Designing a nanobody against glucose 1-dehydrogenase

How can a binder grip a surface where greasy and polar groups lie side by side? This site on glucose 1-dehydrogenase from Pseudomonadota mixes aromatic and aliphatic side chains with amides, arginines and exposed loop backbone. Covering the nonpolar parts releases water, but burying a polar group is costly unless it finds a partner. The binder is a nanobody of 118 residues. Every structure and outcome here is a computer prediction, untested by experiment.

Target sequence: MDRLAGKVALVTGGARGIGEGIVRRFVAEGAKVMITDILDAEGQALADELGAAAQFVHHDVTSAEEWAAAIAATEAAFGMLDTLVNNAGVLFFSGFEQYTPQQIDTLIDVNLKGVILGCQLAIPAIERAGGGAIVNMSSADGIAGANAVSVYCATKFAVRGLTKALALELGPRKIRVNSIHPGGIFTPLANPMNVTKEVYDRNYWIYPAQYAGEPKDIAAAAAYLASEDARYCMGTELSVDGGMNAGHYYMGLPGSPTPPAA

Starting nanobody: QVQLVESGGGLVQAGGSLRLSCAASGSTLIFSMMGWYRQAPGKQRDFLAVILIGGPAWYADSVKGRFTISRDNAKNTAYLQMNSLKVEDTAVYYCAAARVLSDEDHYWGQGTQVTVSS

Structure prediction before any mutation:
Amino acid sequence: MDRLAGKVALVTGGARGIGEGIVRRFVAEGAKVMITDILDAEGQALADELGAAAQFVHHDVTSAEEWAAAIAATEAAFGMLDTLVNNAGVLFFSGFEQYTPQQIDTLIDVNLKGVILGCQLAIPAIERAGGGAIVNMSSADGIAGANAVSVYCATKFAVRGLTKALALELGPRKIRVNSIHPGGIFTPLANPMNVTKEVYDRNYWIYPAQYAGEPKDIAAAAAYLASEDARYCMGTELSVDGGMNAGHYYMGLPGSPTPPAA
Amino acid sequence: QVQLVESGGGLVQAGGSLRLSCAASGSTLIFSMMGWYRQAPGKQRDFLAVILIGGPAWYADSVKGRFTISRDNAKNTAYLQMNSLKVEDTAVYYCAAARVLSDEDHYWGQGTQVTVSS
Repeated sequence: MDRLAGKVALVTGGARGIGEGIVRRFVAEGAKVMITDILDAEGQALADELGAAAQFVHHDVTSAEEWAAAIAATEAAFGMLDTLVNNAGVLFFSGFEQYTPQQIDTLIDVNLKGVILGCQLAIPAIERAGGGAIVNMSSADGIAGANAVSVYCATKFAVRGLTKALALELGPRKIRVNSIHPGGIFTPLANPMNVTKEVYDRNYWIYPAQYAGEPKDIAAAAAYLASEDARYCMGTELSVDGGMNAGHYYMGLPGSPTPPAA
Repeated sequence: QVQLVESGGGLVQAGGSLRLSCAASGSTLIFSMMGWYRQAPGKQRDFLAVILIGGPAWYADSVKGRFTISRDNAKNTAYLQMNSLKVEDTAVYYCAAARVLSDEDHYWGQGTQVTVSS
């Protein structure tokens, strides 16, 4: 069944990676999608590939003006907007004391302020549509911390808290708000040196799945949360992390993973 | 401006060892991946090894068991320990590094010559 038939979604960071996976899945399930990103060539190419079901608009999520323009473009193209996916994000690995003020600003502005602005500015359009859903991309690092990504963790924990507060405020107004918490996902962004998936998966031997996830794994979760099947999900944290945050292994006990051959 | 500078190359006899270093400057960021490639005269640049920020490493079959990649994140430096060198290992060795998320930034060093004599 086309679970998203009649829905119109705006997906930030939709030009590649997880965002592209979400866009493709939403179109495959019957949605119309406004793809937004700063990656104009990739975003337009994806829209061209998907035909009448998708369009692309340039969108810096830190800009309230560009949010207003992206929402207006969505309503102009498809007649409504009832689904928002806040997927755009940035990650910097650093020792905590080594982050520059500019790096800190970028993390907060993209990962947190961009989500806040998107939620604020999309609400009127979603209400015009008669209600709908907001899906906020957090991270496994928004539930448990990881060293070398301290400021990123702070932003992803904050997105989780925002999601819960907005679920309470917007539920009576027929808008559901939920977050997704991906683990390691094999994407061009996470694999800038273009190693094979087999090589990349060796990094994940210590987790239950023992391989990195793919954009389609996250896209399935996003499609569920955007659909009427998720009508009772309000303020939920959907982990799609291959078991990364399920707990710890005691090595040598049943189920303990074995390091891959060198 | 990010710069990668390789060092530790030179002339070595077959069966010998060298340790290459790749120091990064111009950024406080820890790279998600650091790696080594080489290019022999008249050949394409070949992948040798990559090491992820958390320490896992992967090697091309041609060097597995002989080469070891490591990194010191505090110094923003990657190393390649090359043992049991063969004449076929003669090449210019390049360091590469990548950042994650938002842009696909790949950085290359200028290269360091390794010459293995028989």

Numbering runs sequentially along each chain and follows no antibody scheme. Substitutions are always in the binder, and each step modifies the best design so far and is compared with it.

Problem 1. In the binder's CDR1 loop, Thr28 hydrogen-bonds to the target's Gln103 and Gln98 backbone, while Leu29 rests against target Phe92 and Gln103. In CDR3, His106 meets target Pro192. What does Thr28His + Leu29Thr + His106Phe do?

Solution. It ranks lower, and the model cannot place the binder reliably. Histidine may not reproduce threonine's short-range hydrogen bonds, and Thr29 offers less nonpolar surface, but any of the substitutions could be responsible.

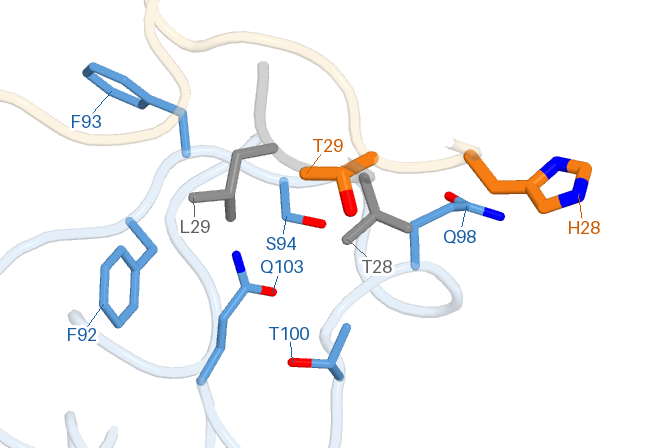
Leu29Thr and Thr28His near target Phe92, Gln98 and Gln103, with old side chains gray, new ones orange and target residues blue. The close-ups each come from a single predicted structure, whose polar contacts are dashed; the description keeps to bonds found in a majority of the models.

Problem 2. Thr28 bonds to the target's Gln98 and Gln103, and Gly35, also in CDR1, only grazes target Met193. How does Thr28Leu + Gly35Leu fare?

Solution. It comes out behind in the prediction, with no dependable binding arrangement. Leucine has no hydroxyl to offer the glutamines, a plausible cause, though the added bulk at 35 is not tested separately.

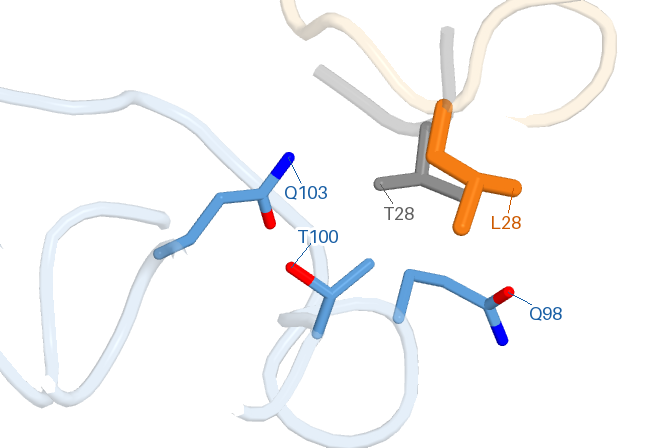
Thr28Leu, overlaid on the earlier design's pose, with target Gln98, Thr100 and Gln103.

Problem 3. Leu29 lies against the target's Phe92 and Gln103, and Gly35 is just within reach of its Met193. What follows from Leu29Met + Gly35Ala?

Solution. The result is a predicted loss, and the binder's position becomes uncertain. Both changes are chemically mild, so leucine's branched shape may matter, though alanine could also be at fault.

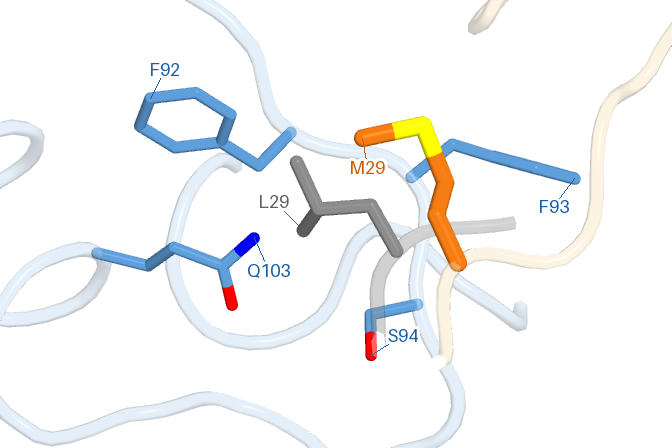
Leu29Met with target Phe92, Phe93, Ser94 and Gln103.

Problem 4. In CDR3, Leu101 touches the target's Leu91 and His106 its Pro192. Where does Leu101Gly + His106Asn rank?

Solution. It ranks higher and becomes the best design so far. Gly101 gives up Leu91 and merely brushes target Arg16, while Asn106 stays against Pro192 and hydrogen-bonds to its backbone. Smaller residues may let CDR3 settle more comfortably, although their separate contributions are unknown.

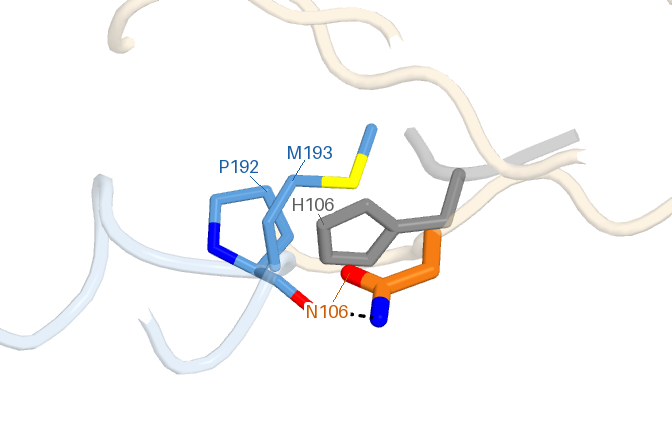
His106Asn beside target Pro192 and Met193.

Problem 5. Leu29 still contacts the target's Phe92 and Gln103. In CDR2, the backbone of Ala57 hydrogen-bonds to target Arg202. What is the effect of Leu29Gln + Ala57Phe?

Solution. The predicted loss is large, and no trustworthy complex emerges. Glutamine puts a polar group against an aromatic ring, and a bulky side chain at 57 could displace the backbone that meets Arg202. Either might account for it.

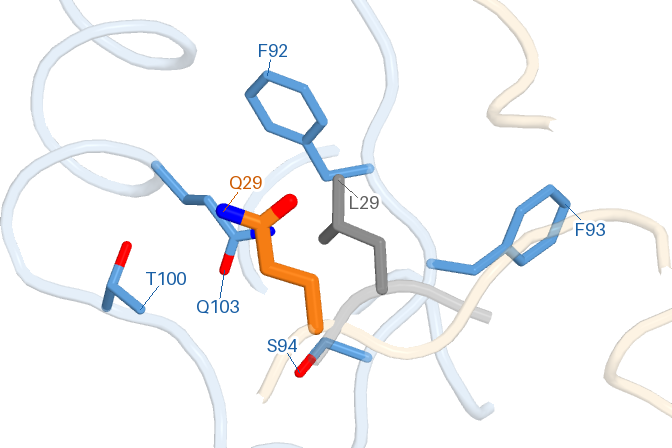
Leu29Gln with target Phe92, Phe93 and Gln103.

Problem 6. In CDR3, Ala98 sits against the target's Pro192, while Ser102 has no lasting contact with the target. What happens with Ala98Ser + Ser102Leu?

Solution. The variant ranks lower and is not docked with any certainty. A hydroxyl may suit the nonpolar proline ring poorly, or leucine may alter the loop's shape, but there are no reliable contacts to decide between these ideas.

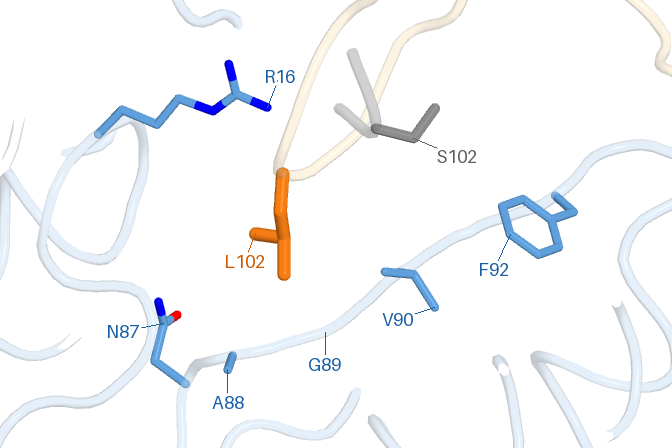
Ser102Leu, overlaid on the earlier design's pose, with target Arg16, Val90 and Phe92.

Problem 7. Gly35 skims the target's Met193, and Trp58 in CDR2 lies against its Val199 and Arg202. How does Gly35Leu + Trp58Asp compare?

Solution. It comes out about level and is not carried forward. Leu35 now presses on Met193 and Asp58 keeps Val199, but binder Met33 loses target Tyr200 and Asn106 loses its bond to Pro192. Gains and losses may cancel. Since Leu35 is tolerated here, Thr28Leu becomes the likelier cause of the loss in step 2.

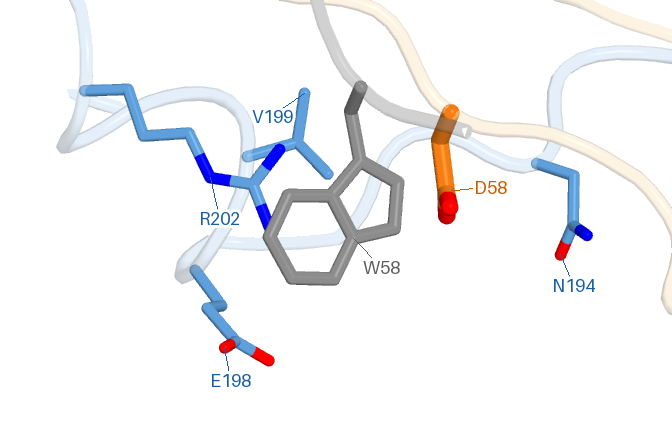
Trp58Asp with target Glu198, Val199 and Arg202.

Problem 8. Thr28 hydrogen-bonds to the target's Gln98 and Gln103, and Leu52 in CDR2 touches its Asn203. What comes of Thr28Val + Leu52Ile?

Solution. It falls far behind in the prediction, with its placement unresolved. Valine is nearly threonine's shape but has a methyl in place of the hydroxyl, which again suggests that the polar group matters. Isoleucine's branching close to the backbone could also contribute.

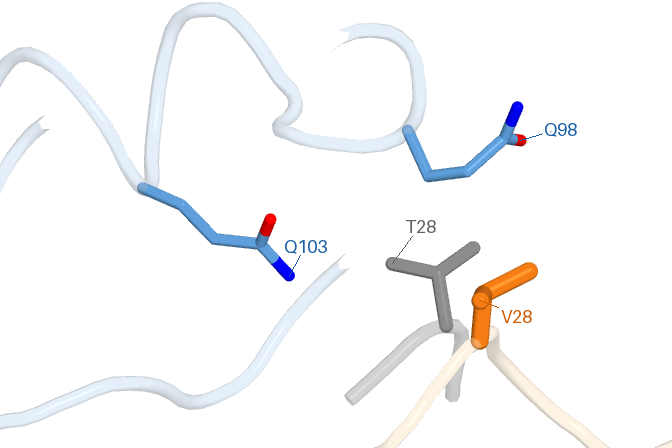
Thr28Val, overlaid on the earlier design's pose, with target Gln98 and Gln103.

Problem 9. Along CDR2, Leu52 meets the target's Asn203, Ile53 its Phe93, and the Ala57 backbone its Arg202. How does Leu52Phe + Ile53Phe + Ala57Val do?

Solution. It ranks much lower, and the model finds no convincing fit. Enlarging three residues of one short loop may crowd it. As in step 5, Ala57 is among those replaced, but its role is not isolated.

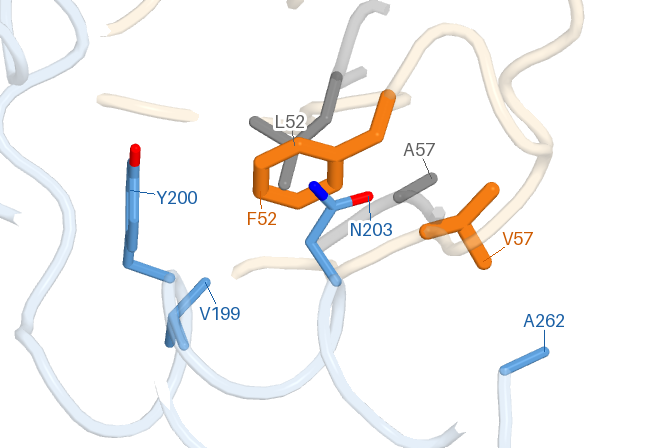
Leu52Phe and Ala57Val with target Val199, Tyr200 and Asn203.

Problem 10. Trp58 covers the target's Val199 and Arg202. In CDR3, Ala97 lightly touches target Met193, and Asn106 bonds to the Pro192 backbone. What does Trp58Arg + Ala97Leu + Asn106Ile bring?

Solution. It brings a large predicted loss and leaves the binding geometry in doubt. Arg58 would place positive charge near Arg202, where a negative aspartate is tolerated. Repulsion is one possible explanation, and crowding by the CDR3 substitutions is another.

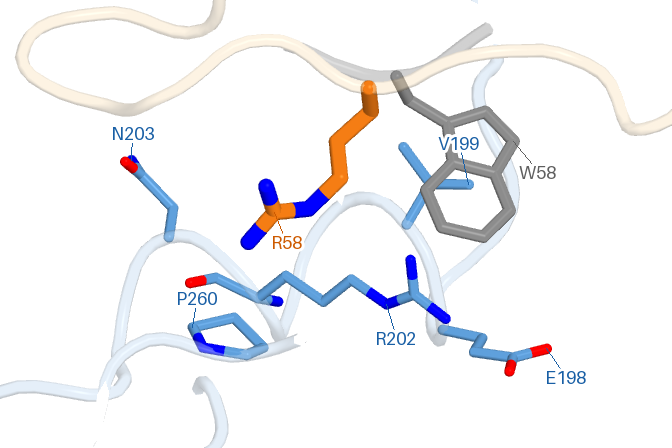
Trp58Arg with target Glu198, Val199 and Arg202.

Problem 11. Met33 in CDR1 contacts the target's Met193, Val195 and Tyr200. Leu52 touches its Asn203, and Trp58 its Val199 and Arg202. What results from Met33Gln + Leu52Phe + Trp58Asp?

Solution. This combination comes out ahead in the prediction and is carried forward. Gln33 lies along target Asn191, Pro192 and Met193, hydrogen-bonding to Asn191 and the Met193 backbone. Phe52 covers Val195, Val199 and Tyr200, and Asp58 keeps Val199, though Asn106 no longer sits snugly on Pro192.

The likely reason is a division of labour: the amide satisfies the loop's polar groups while the ring takes over nonpolar surface that methionine leaves. That would explain why Phe52 fits here but not in step 9, although the other substitutions differ too.

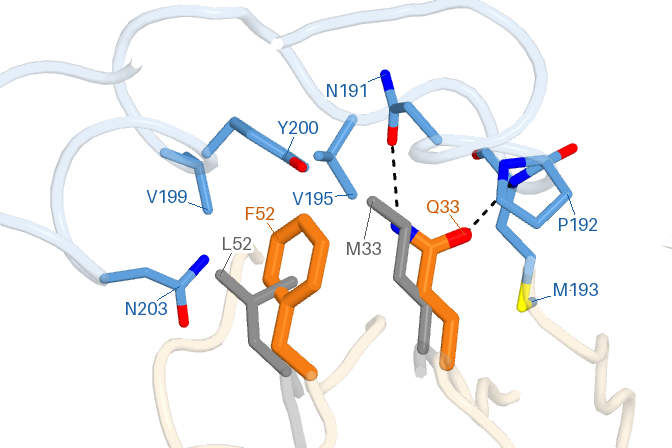
Met33Gln and Leu52Phe with target Asn191, Met193, Val195, Val199 and Tyr200.

Problem 12. Phe52 spans the target's Val195, Val199 and Tyr200, and Asp58 also touches Val199. Where does Phe52Tyr + Asp58Pro land?

Solution. It ranks lower. Tyr52 meets Tyr200 and Asn203 but leaves both valines, while Pro58 keeps Val199. Elsewhere, binder Gln33 trades its bond to Asn191 for the target's Ala190 backbone, and framework residues Tyr37 and Phe47 gain contacts with target Met193 and Val195 respectively. Thr28 loses its bond to Gln103 and its close fit against Gln98. The binder seems to shift, perhaps giving up more than it gains.

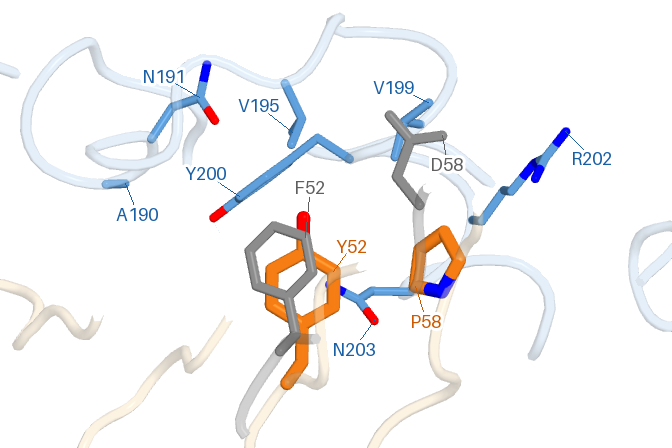
Phe52Tyr and Asp58Pro with target Val195, Val199, Tyr200 and Asn203.

Problem 13. Phe52 rests on the target's Val195, Val199 and Tyr200, and Ile53 on its Phe93. What is the outcome of Phe52Tyr + Ile53Phe?

Solution. The prediction puts it behind. Tyr52 hydrogen-bonds to target Asn191 and keeps Val195 and Tyr200, Phe53 stays on Phe93, and Asp58 gains a bond to the target's Thr196 backbone. Both tyrosine variants lose the ring's contact with Val199, so the hydroxyl may move it off its preferred seat, though neither tests tyrosine alone. Extra hydrogen bonds do not guarantee a predicted gain.

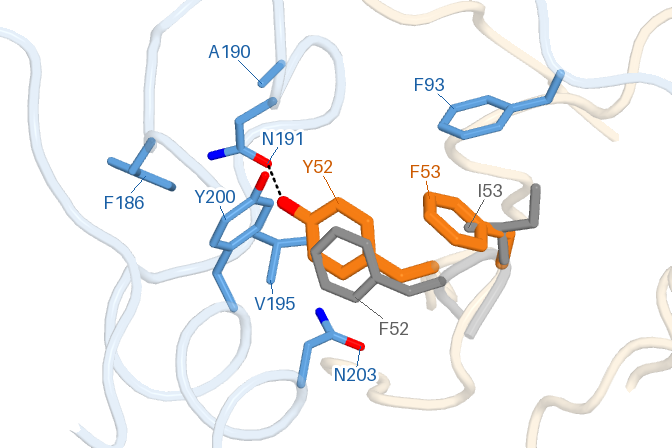
Phe52Tyr and Ile53Phe with target Phe93, Asn191, Val195 and Tyr200.

Problem 14. Pro56 in CDR2 lies against the target's Arg202 and Asn203. In CDR3, Arg99 grazes target Pro192, and Glu104, which starts out paired with target Arg16, now has no persistent partner. How does Pro56Val + Arg99Glu + Glu104Ala fare?

Solution. It yields a predicted gain and becomes the best design so far. Val56 touches the same residues as proline, Glu99 still only grazes Pro192, and Ala104 has no regular contact. The contacts do not explain the gain, which might come from altered loop flexibility or charge.

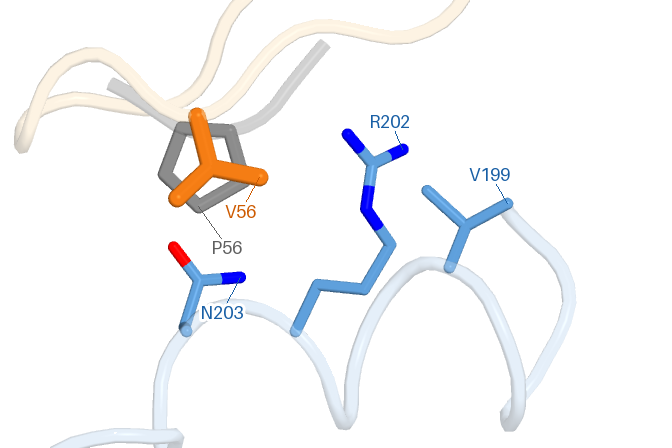
Pro56Val with target Val199, Arg202 and Asn203.

Problem 15. Ala98 sits against the target's Pro192 and Met193, which Asn106 now only brushes. What does Ala98Gly + Asn106Val do?

Solution. It ranks higher and is kept. Gly98 makes only light contact, while Val106 settles against Pro192. Binder Gln33 gains close contact with Asn191, and binder Tyr37 and Val50 with Met193. Removing a methyl may let the target loop nestle in, with valine matching the nonpolar proline. The similar isoleucine appears in the loss of step 10, so its extra bulk or its companion substitutions may make the difference.

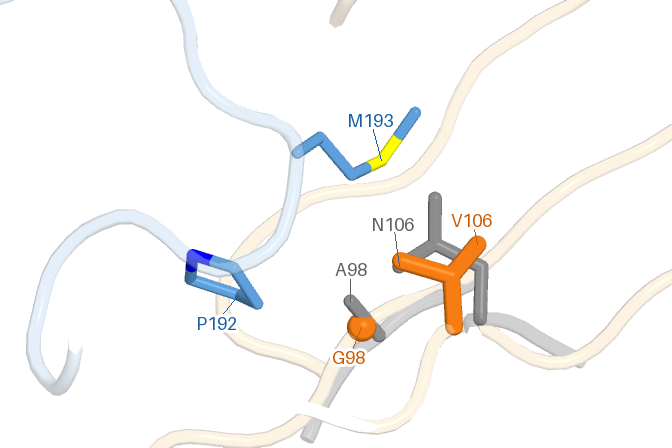
Ala98Gly and Asn106Val beside target Pro192 and Met193.

The best design overall combines steps 4, 11, 14 and 15. It ranks far higher than the start, and its predicted interface is moderately confident.

Final nanobody: QVQLVESGGGLVQAGGSLRLSCAASGSTLIFSQMGWYRQAPGKQRDFLAVIFIGGVADYADSVKGRFTISRDNAKNTAYLQMNSLKVEDTAVYYCAAGEVGSDADVYWGQGTQVTVSS

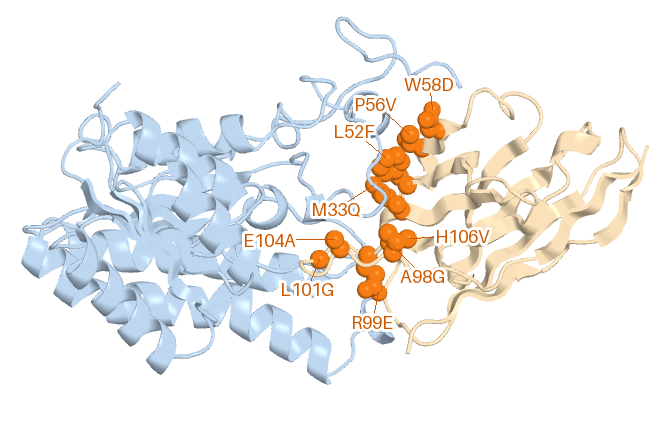
The whole final complex, with the target pale blue, the binder pale orange and side chains that differ from the start as orange spheres.

What does this target want from a binder? Because the substitutions come in groups, the answers are inferences. At the target's Phe92 and Phe93 loop, the predictions favor nonpolar cover from binder Leu29, Ile30, Ile53 and Val100, with Thr28 supplying hydrogen bonds to target Gln98 and Gln103. Along target Asn191 to Met193, they favor an amide at binder position 33, flanked by Tyr37, Val50 and a compact Val106. Glycine suits positions 98 and 101, and in the final model the Gly101 backbone bonds to that of target Leu189.

Over target Val195, Val199 and Tyr200, the predictions favor phenylalanine at binder position 52. Beside target Arg202 they favor a small Ala57, which bonds through its backbone, and Asp58, which forms a salt bridge in the final model. They weigh against replacing Thr28 or Leu29, enlarging Ala57, adding a hydroxyl to Phe52, or placing positive charge at 58.